Researcher: An arginine on a loop of the target, a response regulator from Roseobacteraceae, sits between the heavy and light chains of an antibody Fv.

The target is: MTFRILHVDDDVLFCEFVQAIFTEEEGYEVVSRQSADDALASVEDLQPDVIIVDIMMPTTGGLVLVQELRQIPATAQTPVILLSARSGHLEQYDSFREIASVRLTKPIQPDVLRSEVKAIRAKGGTGDRQGP

The starting design is: VH: DVQLQESGPSLVKPSQTLSLTCSVTGDSLTNGILSWIRKFPGNRLEYMGYVDYKGKTAYNPSLKSRISITRDTSKNQYYLDLNSVTTEDTATYYCANDDTGYWGQGTLVTVSA VL: DIVLTQSPATLSVTPGNSVSLSCRASQSIWSPLHWYQQKSHESPRLLIKYADTLESGIPSRFSGSGSGTDFTLSINSVETEDFGMYFCQQDFSYPYTFGGGTKLEIK

Modeller: Every structure and binding effect here comes from a model's assessment of the interface, not from measurement. Numbering is sequential along each chain; residues marked heavy or light are the binder's, and all others the target's.

That arginine, Arg86, starts out in salt bridges with heavy Asp98 and light Asp91. Heavy Lys56 pairs with Asp10, while light Trp30, light Tyr50 and light Phe92 lie against the target's helices.

Researcher: Is heavy D99Y with light Y50W predicted to improve on the start?

Modeller: No, it is a step backward. Heavy Asp99 in CDR-H3 only grazes the Arg86 loop, and light Tyr50 in CDR-L2 rests on Ser95 and Phe96. With both enlarged, no reliable pose emerges. Crowding is plausible at either position.

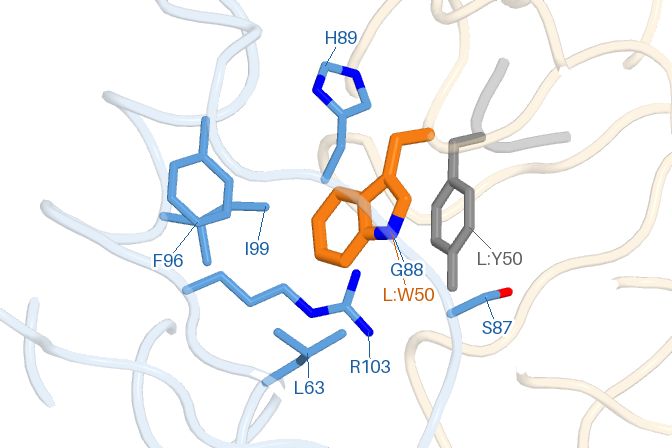
Light Y50W near Leu63, His89 and Phe96, with the old side chain gray, the new one orange and target residues blue. The close-ups each come from a single predicted structure, whose polar contacts are dashed; only those that persist from model to model count as bonds in the text.

Researcher: Is binding diminished by light S93N?

Modeller: No, predicted binding is enhanced. The serine in CDR-L3 hardly reaches Val64. The longer asparagine packs against it and hydrogen-bonds to the Gly61 backbone, so its amide seems to fill an unused polar spot. This becomes the working design.

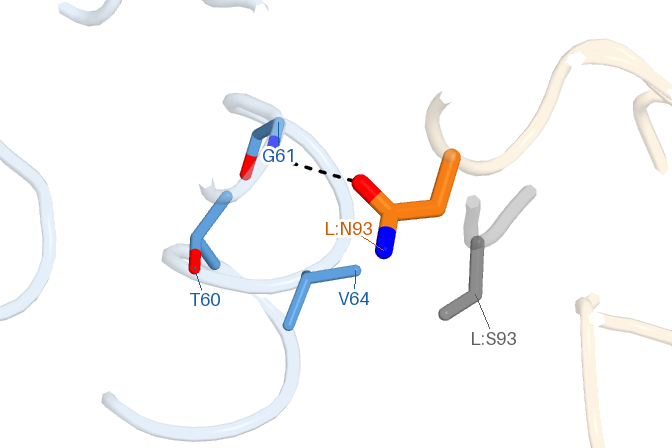
Light S93N beside Thr60, Gly61 and Val64.

Researcher: Would you expect heavy Y50K with light D91E to destabilise the complex?

Modeller: Yes, probably severely. Heavy Tyr50 in CDR-H2 covers Met56, and light Asp91 in CDR-L3 pairs with Arg86; the variant has no dependable pose. Glutamate keeps the charge, whereas lysine replaces a ring with a positive group at a greasy contact, perhaps the greater disruption.

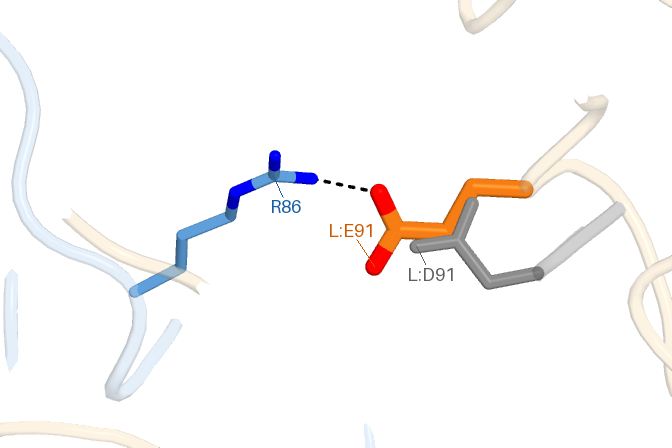
Light D91E beside Arg86.

Researcher: Weaker or stronger with heavy K56S and light D91Y?

Modeller: Much weaker, by prediction. Heavy Lys56 in CDR-H2 binds Asp10 and the Met56 backbone, and light Asp91 binds Arg86. Neither replacement can form a salt bridge, and the model cannot place the binder with confidence. Either loss could be responsible.

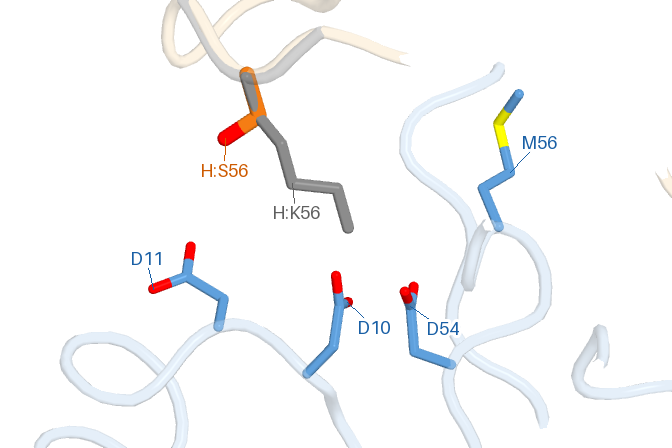
Heavy K56S overlaid on the earlier pose, near Asp10, Asp54 and Met56.

Researcher: Any binding penalty from light D91E with light Y94E?

Modeller: None is predicted, and no bonus either. Light Glu91 keeps the bridge to Arg86, and light position 94 only brushes the Pro58 loop, before and after. The working design stays. Since glutamate is tolerated here, heavy Y50K looks the likelier cause of that earlier setback.

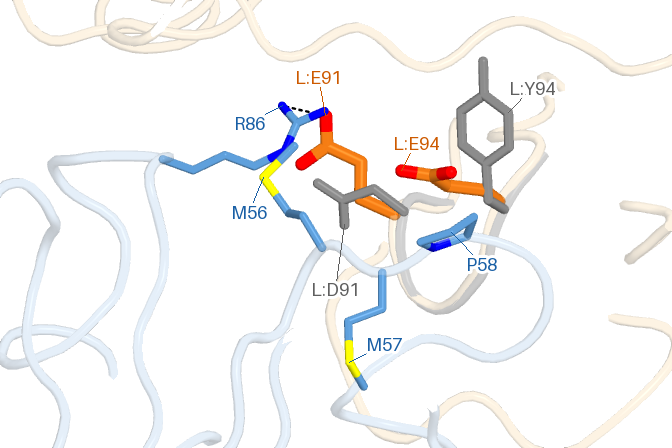
Light D91E and light Y94E near Met57, Pro58 and Arg86.

Researcher: Do light T53W and light D91W together make an improvement?

Modeller: No, a large predicted step backward. Light Thr53 in CDR-L2 sits against Tyr93, and light Asp91 against Arg86. The tryptophans add bulk at both places and remove Arg86's acidic partner on the light chain, leaving no convincing pose.

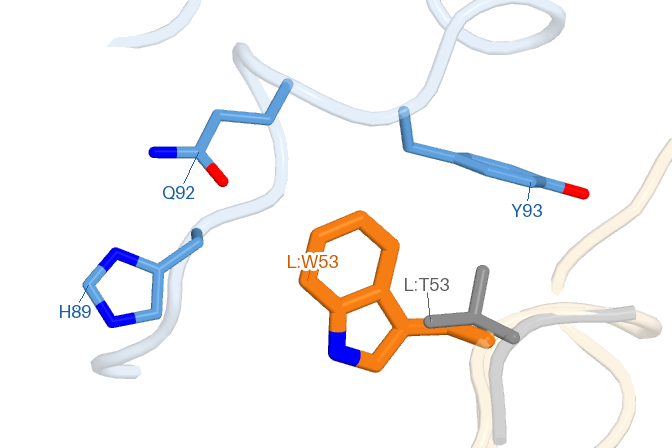
Light T53W near His89, Gln92 and Tyr93.

Researcher: Do light Y50W and light F92N diminish binding?

Modeller: Yes, sharply in the prediction. Light Tyr50 packs against Tyr93 and Phe96, and light Phe92 in CDR-L3 against Leu63 and Val64. The variant's placement is uncertain. Tryptophan may overfill one hydrophobic patch, or asparagine may leave the other poorly covered.

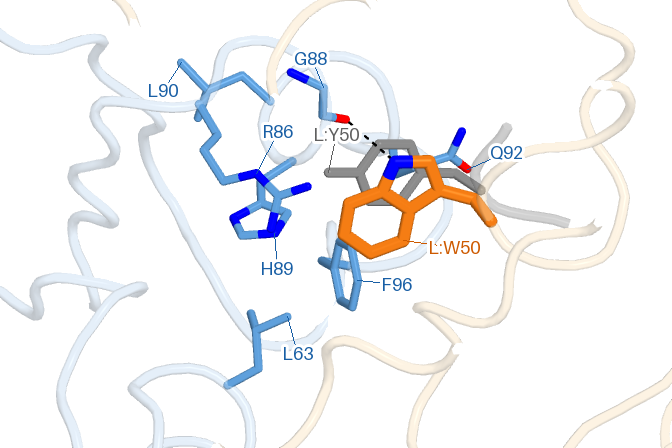
Light Y50W near Leu63, Gln92 and Phe96.

Researcher: Would light D91Q with light Y94L destabilise the complex?

Modeller: Yes, a severe loss is expected, with no trustworthy pose. Light Tyr94 has little contact with Pro58 to lose, so suspicion falls on replacing light Asp91, Arg86's charged partner, with a neutral amide.

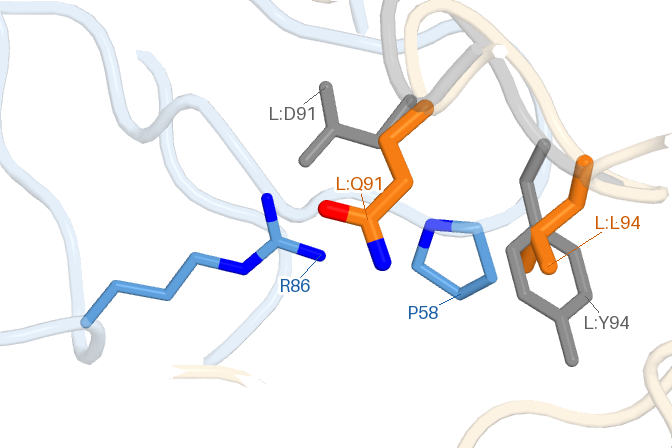
Light D91Q and light Y94L overlaid on the earlier pose, near Pro58 and Arg86.

Researcher: Weaker or stronger with heavy Y53F?

Modeller: Neither, by prediction. Both rings at this CDR-H2 position lie against Ala85, Lys106 and Pro107, so the hydroxyl appears dispensable. The working design keeps tyrosine.

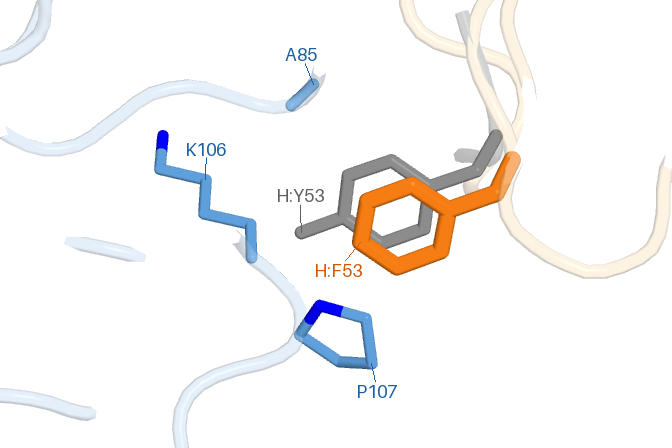
Heavy Y53F against Ala85, Lys106 and Pro107.

Researcher: Any penalty from heavy D99N with light Y96W?

Modeller: No computed penalty, and no bonus. Heavy Asp99 now hydrogen-bonds to the side chain and backbone of Ser87, and asparagine does likewise, though it stops packing against Arg86. In CDR-L3, light Trp96 keeps the tyrosine's Met56 contact and adds Arg86. Neither change is kept.

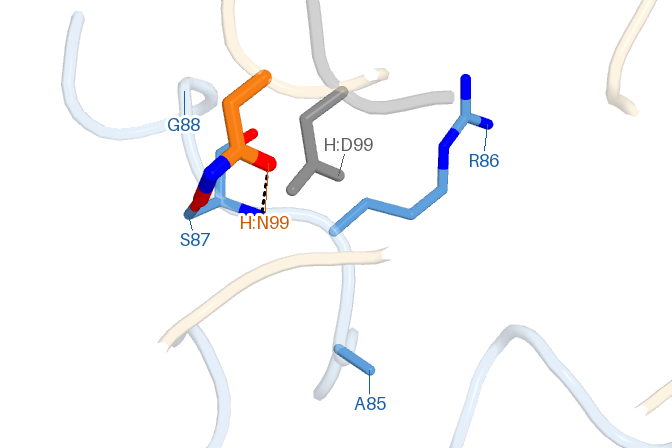
Heavy D99N beside Arg86, Ser87 and Gly88.

Researcher: Is heavy I33V with heavy K54S an improvement on the working design?

Modeller: Yes, a predicted improvement, and both carry forward. In CDR-H1, valine touches Met56, Ala85 and Arg86 just as isoleucine does. In CDR-H2, serine gives up the lysine's salt bridge to Asp11. Heavy Asp52 gains contact with Ala85, but other contacts go, so the interface offers no clear explanation.

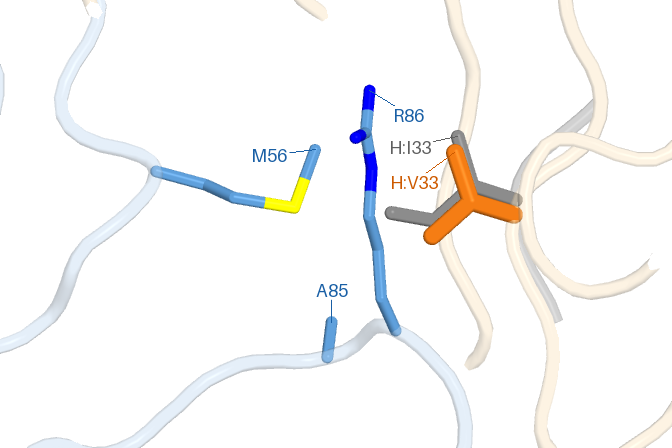
Heavy I33V near Met56, Ala85 and Arg86.

Researcher: Is binding diminished by heavy A58L with light Y94Q?

Modeller: No, the model has it enhanced, and both are kept. Leucine in CDR-H2 retains the alanine's contact with Pro58 and offers more nonpolar surface. Light Gln94 loses the packing that tyrosine has by now made with Pro58, and only skims Met57 and Thr59. Light Lys49 and light Thr53 regain contact with Tyr93. The credit cannot be divided.

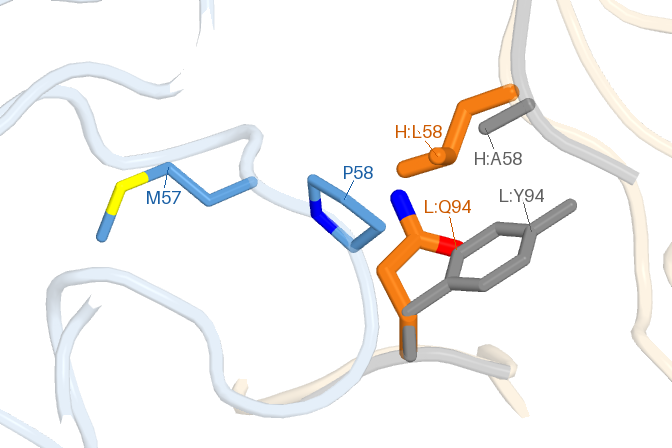
Heavy A58L and light Y94Q near Met57 and Pro58.

Researcher: Would you expect heavy D98P with light F92Y to destabilise the complex?

Modeller: No, it is likely stabilised, and both join the working design. Heavy Pro98 trades the aspartate's salt bridge with Arg86 for a backbone hydrogen bond and still packs there, perhaps stiffening CDR-H3. Heavy Asp99 pairs with Arg86 in this model, and heavy Tyr50 also reaches it. Light Tyr92 covers Leu63, Val64 and Gln67, as the phenylalanine it replaces does. Either change may contribute.

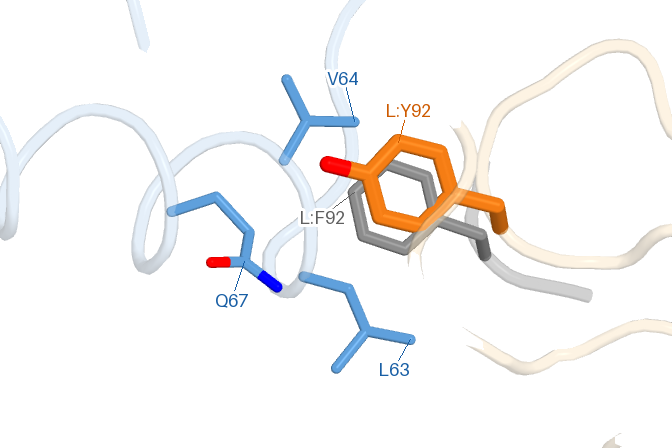
Light F92Y against Leu63, Val64 and Gln67.

Researcher: Weaker or stronger with light D91Q alone?

Modeller: Far weaker, by prediction, with no settled pose. Glutamine cannot reproduce the salt bridge to Arg86. It is about the size of the tolerated glutamate, so the missing negative charge is the likely reason.

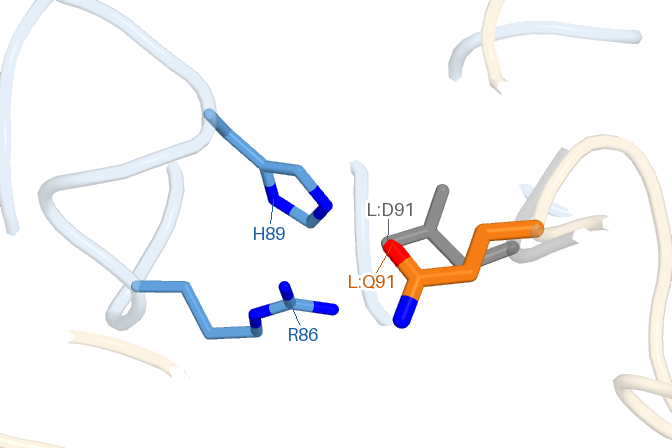
Light D91Q overlaid on the earlier pose, near Arg86 and His89.

Researcher: Any penalty from heavy D99Y with light Y50F?

Modeller: Yes, a large predicted penalty. Heavy Asp99 grips Arg86, Ser87 and Gly88, and light Tyr50 rests on Tyr93 and Phe96. The variant docks differently, with heavy Tyr99 bonding to the Gln109 backbone and light Phe50 on Pro107 and Ile108. A bulky ring probably cannot sustain the aspartate's polar network, though the lost light-chain hydroxyl may matter too.

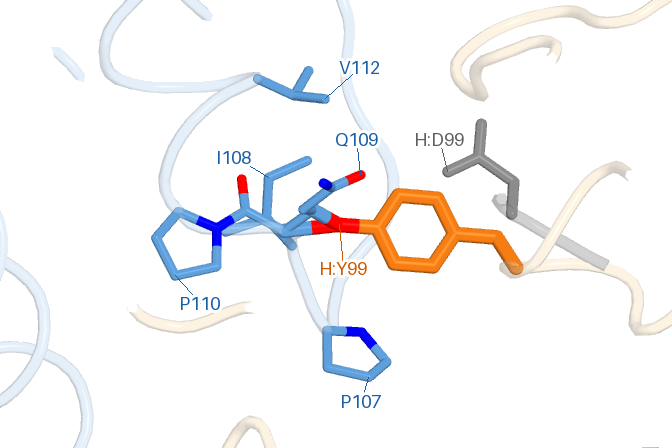
Heavy D99Y near Pro107, Ile108 and Gln109, with the earlier binder overlaid on the variant's pose.

Researcher: Does heavy D99N with light Y92F improve on the working design?

Modeller: No, it is predicted to be a step backward. Heavy Asn99 keeps a bond to the Ser87 backbone but loses the Arg86 salt bridge and the other hydrogen bonds. Light Phe92 touches the same residues as tyrosine. The charge at heavy position 99 may matter more now that its neighbour is proline, but the reversion could also cost something.

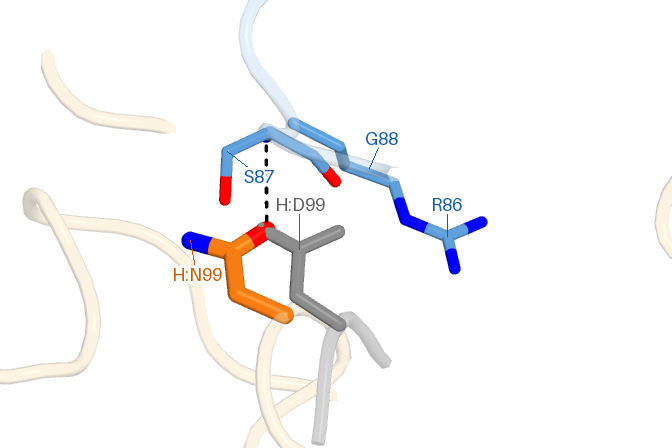
Heavy D99N beside Arg86, Ser87 and Gly88.

Researcher: Is binding diminished by heavy P98F with light Y92H?

Modeller: Yes, predicted binding falls. Heavy Phe98 loses the proline's backbone bond to Arg86 and scarcely contacts it. Light His92 gains a hydrogen bond to Gln67 and stays on Leu63, but leaves Val64. Either loss could account for the decline.

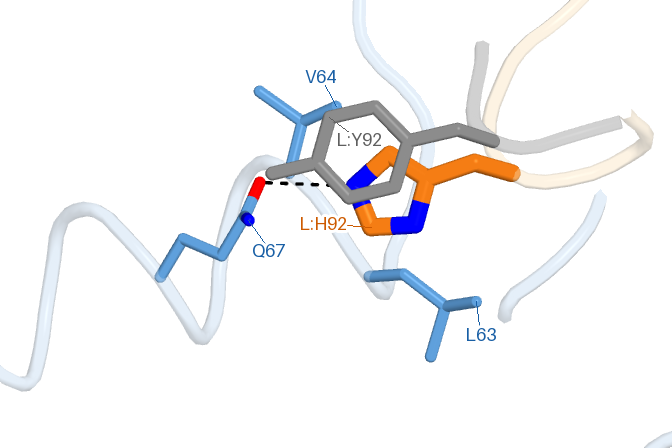
Light Y92H near Leu63, Val64 and Gln67.

Researcher: Which design is best overall?

Modeller: The one carrying heavy I33V, K54S, A58L and D98P with light F92Y, S93N and Y94Q. It is predicted to bind far better than the start, with a confidently modelled interface.

Its sequence is: VH: DVQLQESGPSLVKPSQTLSLTCSVTGDSLTNGVLSWIRKFPGNRLEYMGYVDYSGKTLYNPSLKSRISITRDTSKNQYYLDLNSVTTEDTATYYCANPDTGYWGQGTLVTVSA VL: DIVLTQSPATLSVTPGNSVSLSCRASQSIWSPLHWYQQKSHESPRLLIKYADTLESGIPSRFSGSGSGTDFTLSINSVETEDFGMYFCQQDYNQPYTFGGGTKLEIK

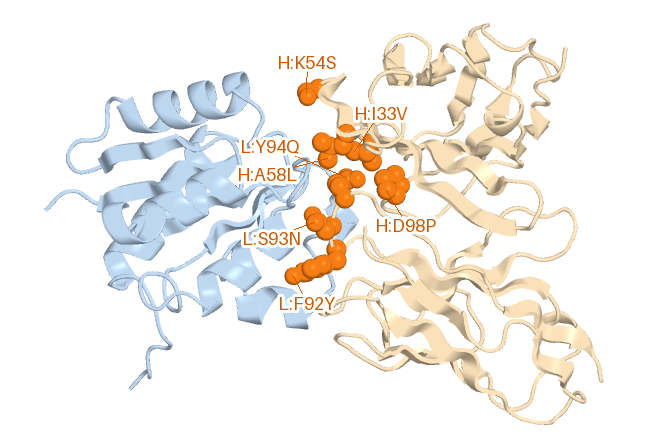
The final complex, with the target pale blue, the binder pale orange and side chains that differ from the start as orange spheres.

Researcher: What does this target want from a binder?

Modeller: The predictions most clearly favor an acid at light position 91 facing Arg86. They also favor heavy Pro98 with heavy Asp99, which bond to that arginine and its loop, and light Asn93, which reaches the backbone at Thr59 and Gly61.

Around these, the favored design puts aromatic rings on hydrophobic patches: light Trp30, light Tyr50 and light Tyr92 on the helices, heavy Tyr50 on Met56, and heavy Tyr53, where phenylalanine also serves, on Pro107. Heavy Val33 and heavy Leu58 add aliphatic packing, and heavy Lys56 meets Asp10 and Asp54, although none is tested alone.

Above all, the predictions argue against a neutral residue at light position 91. On evidence from paired changes only, they also discourage lysine at heavy position 50, large rings at heavy positions 98 and 99, and tryptophan at light position 50.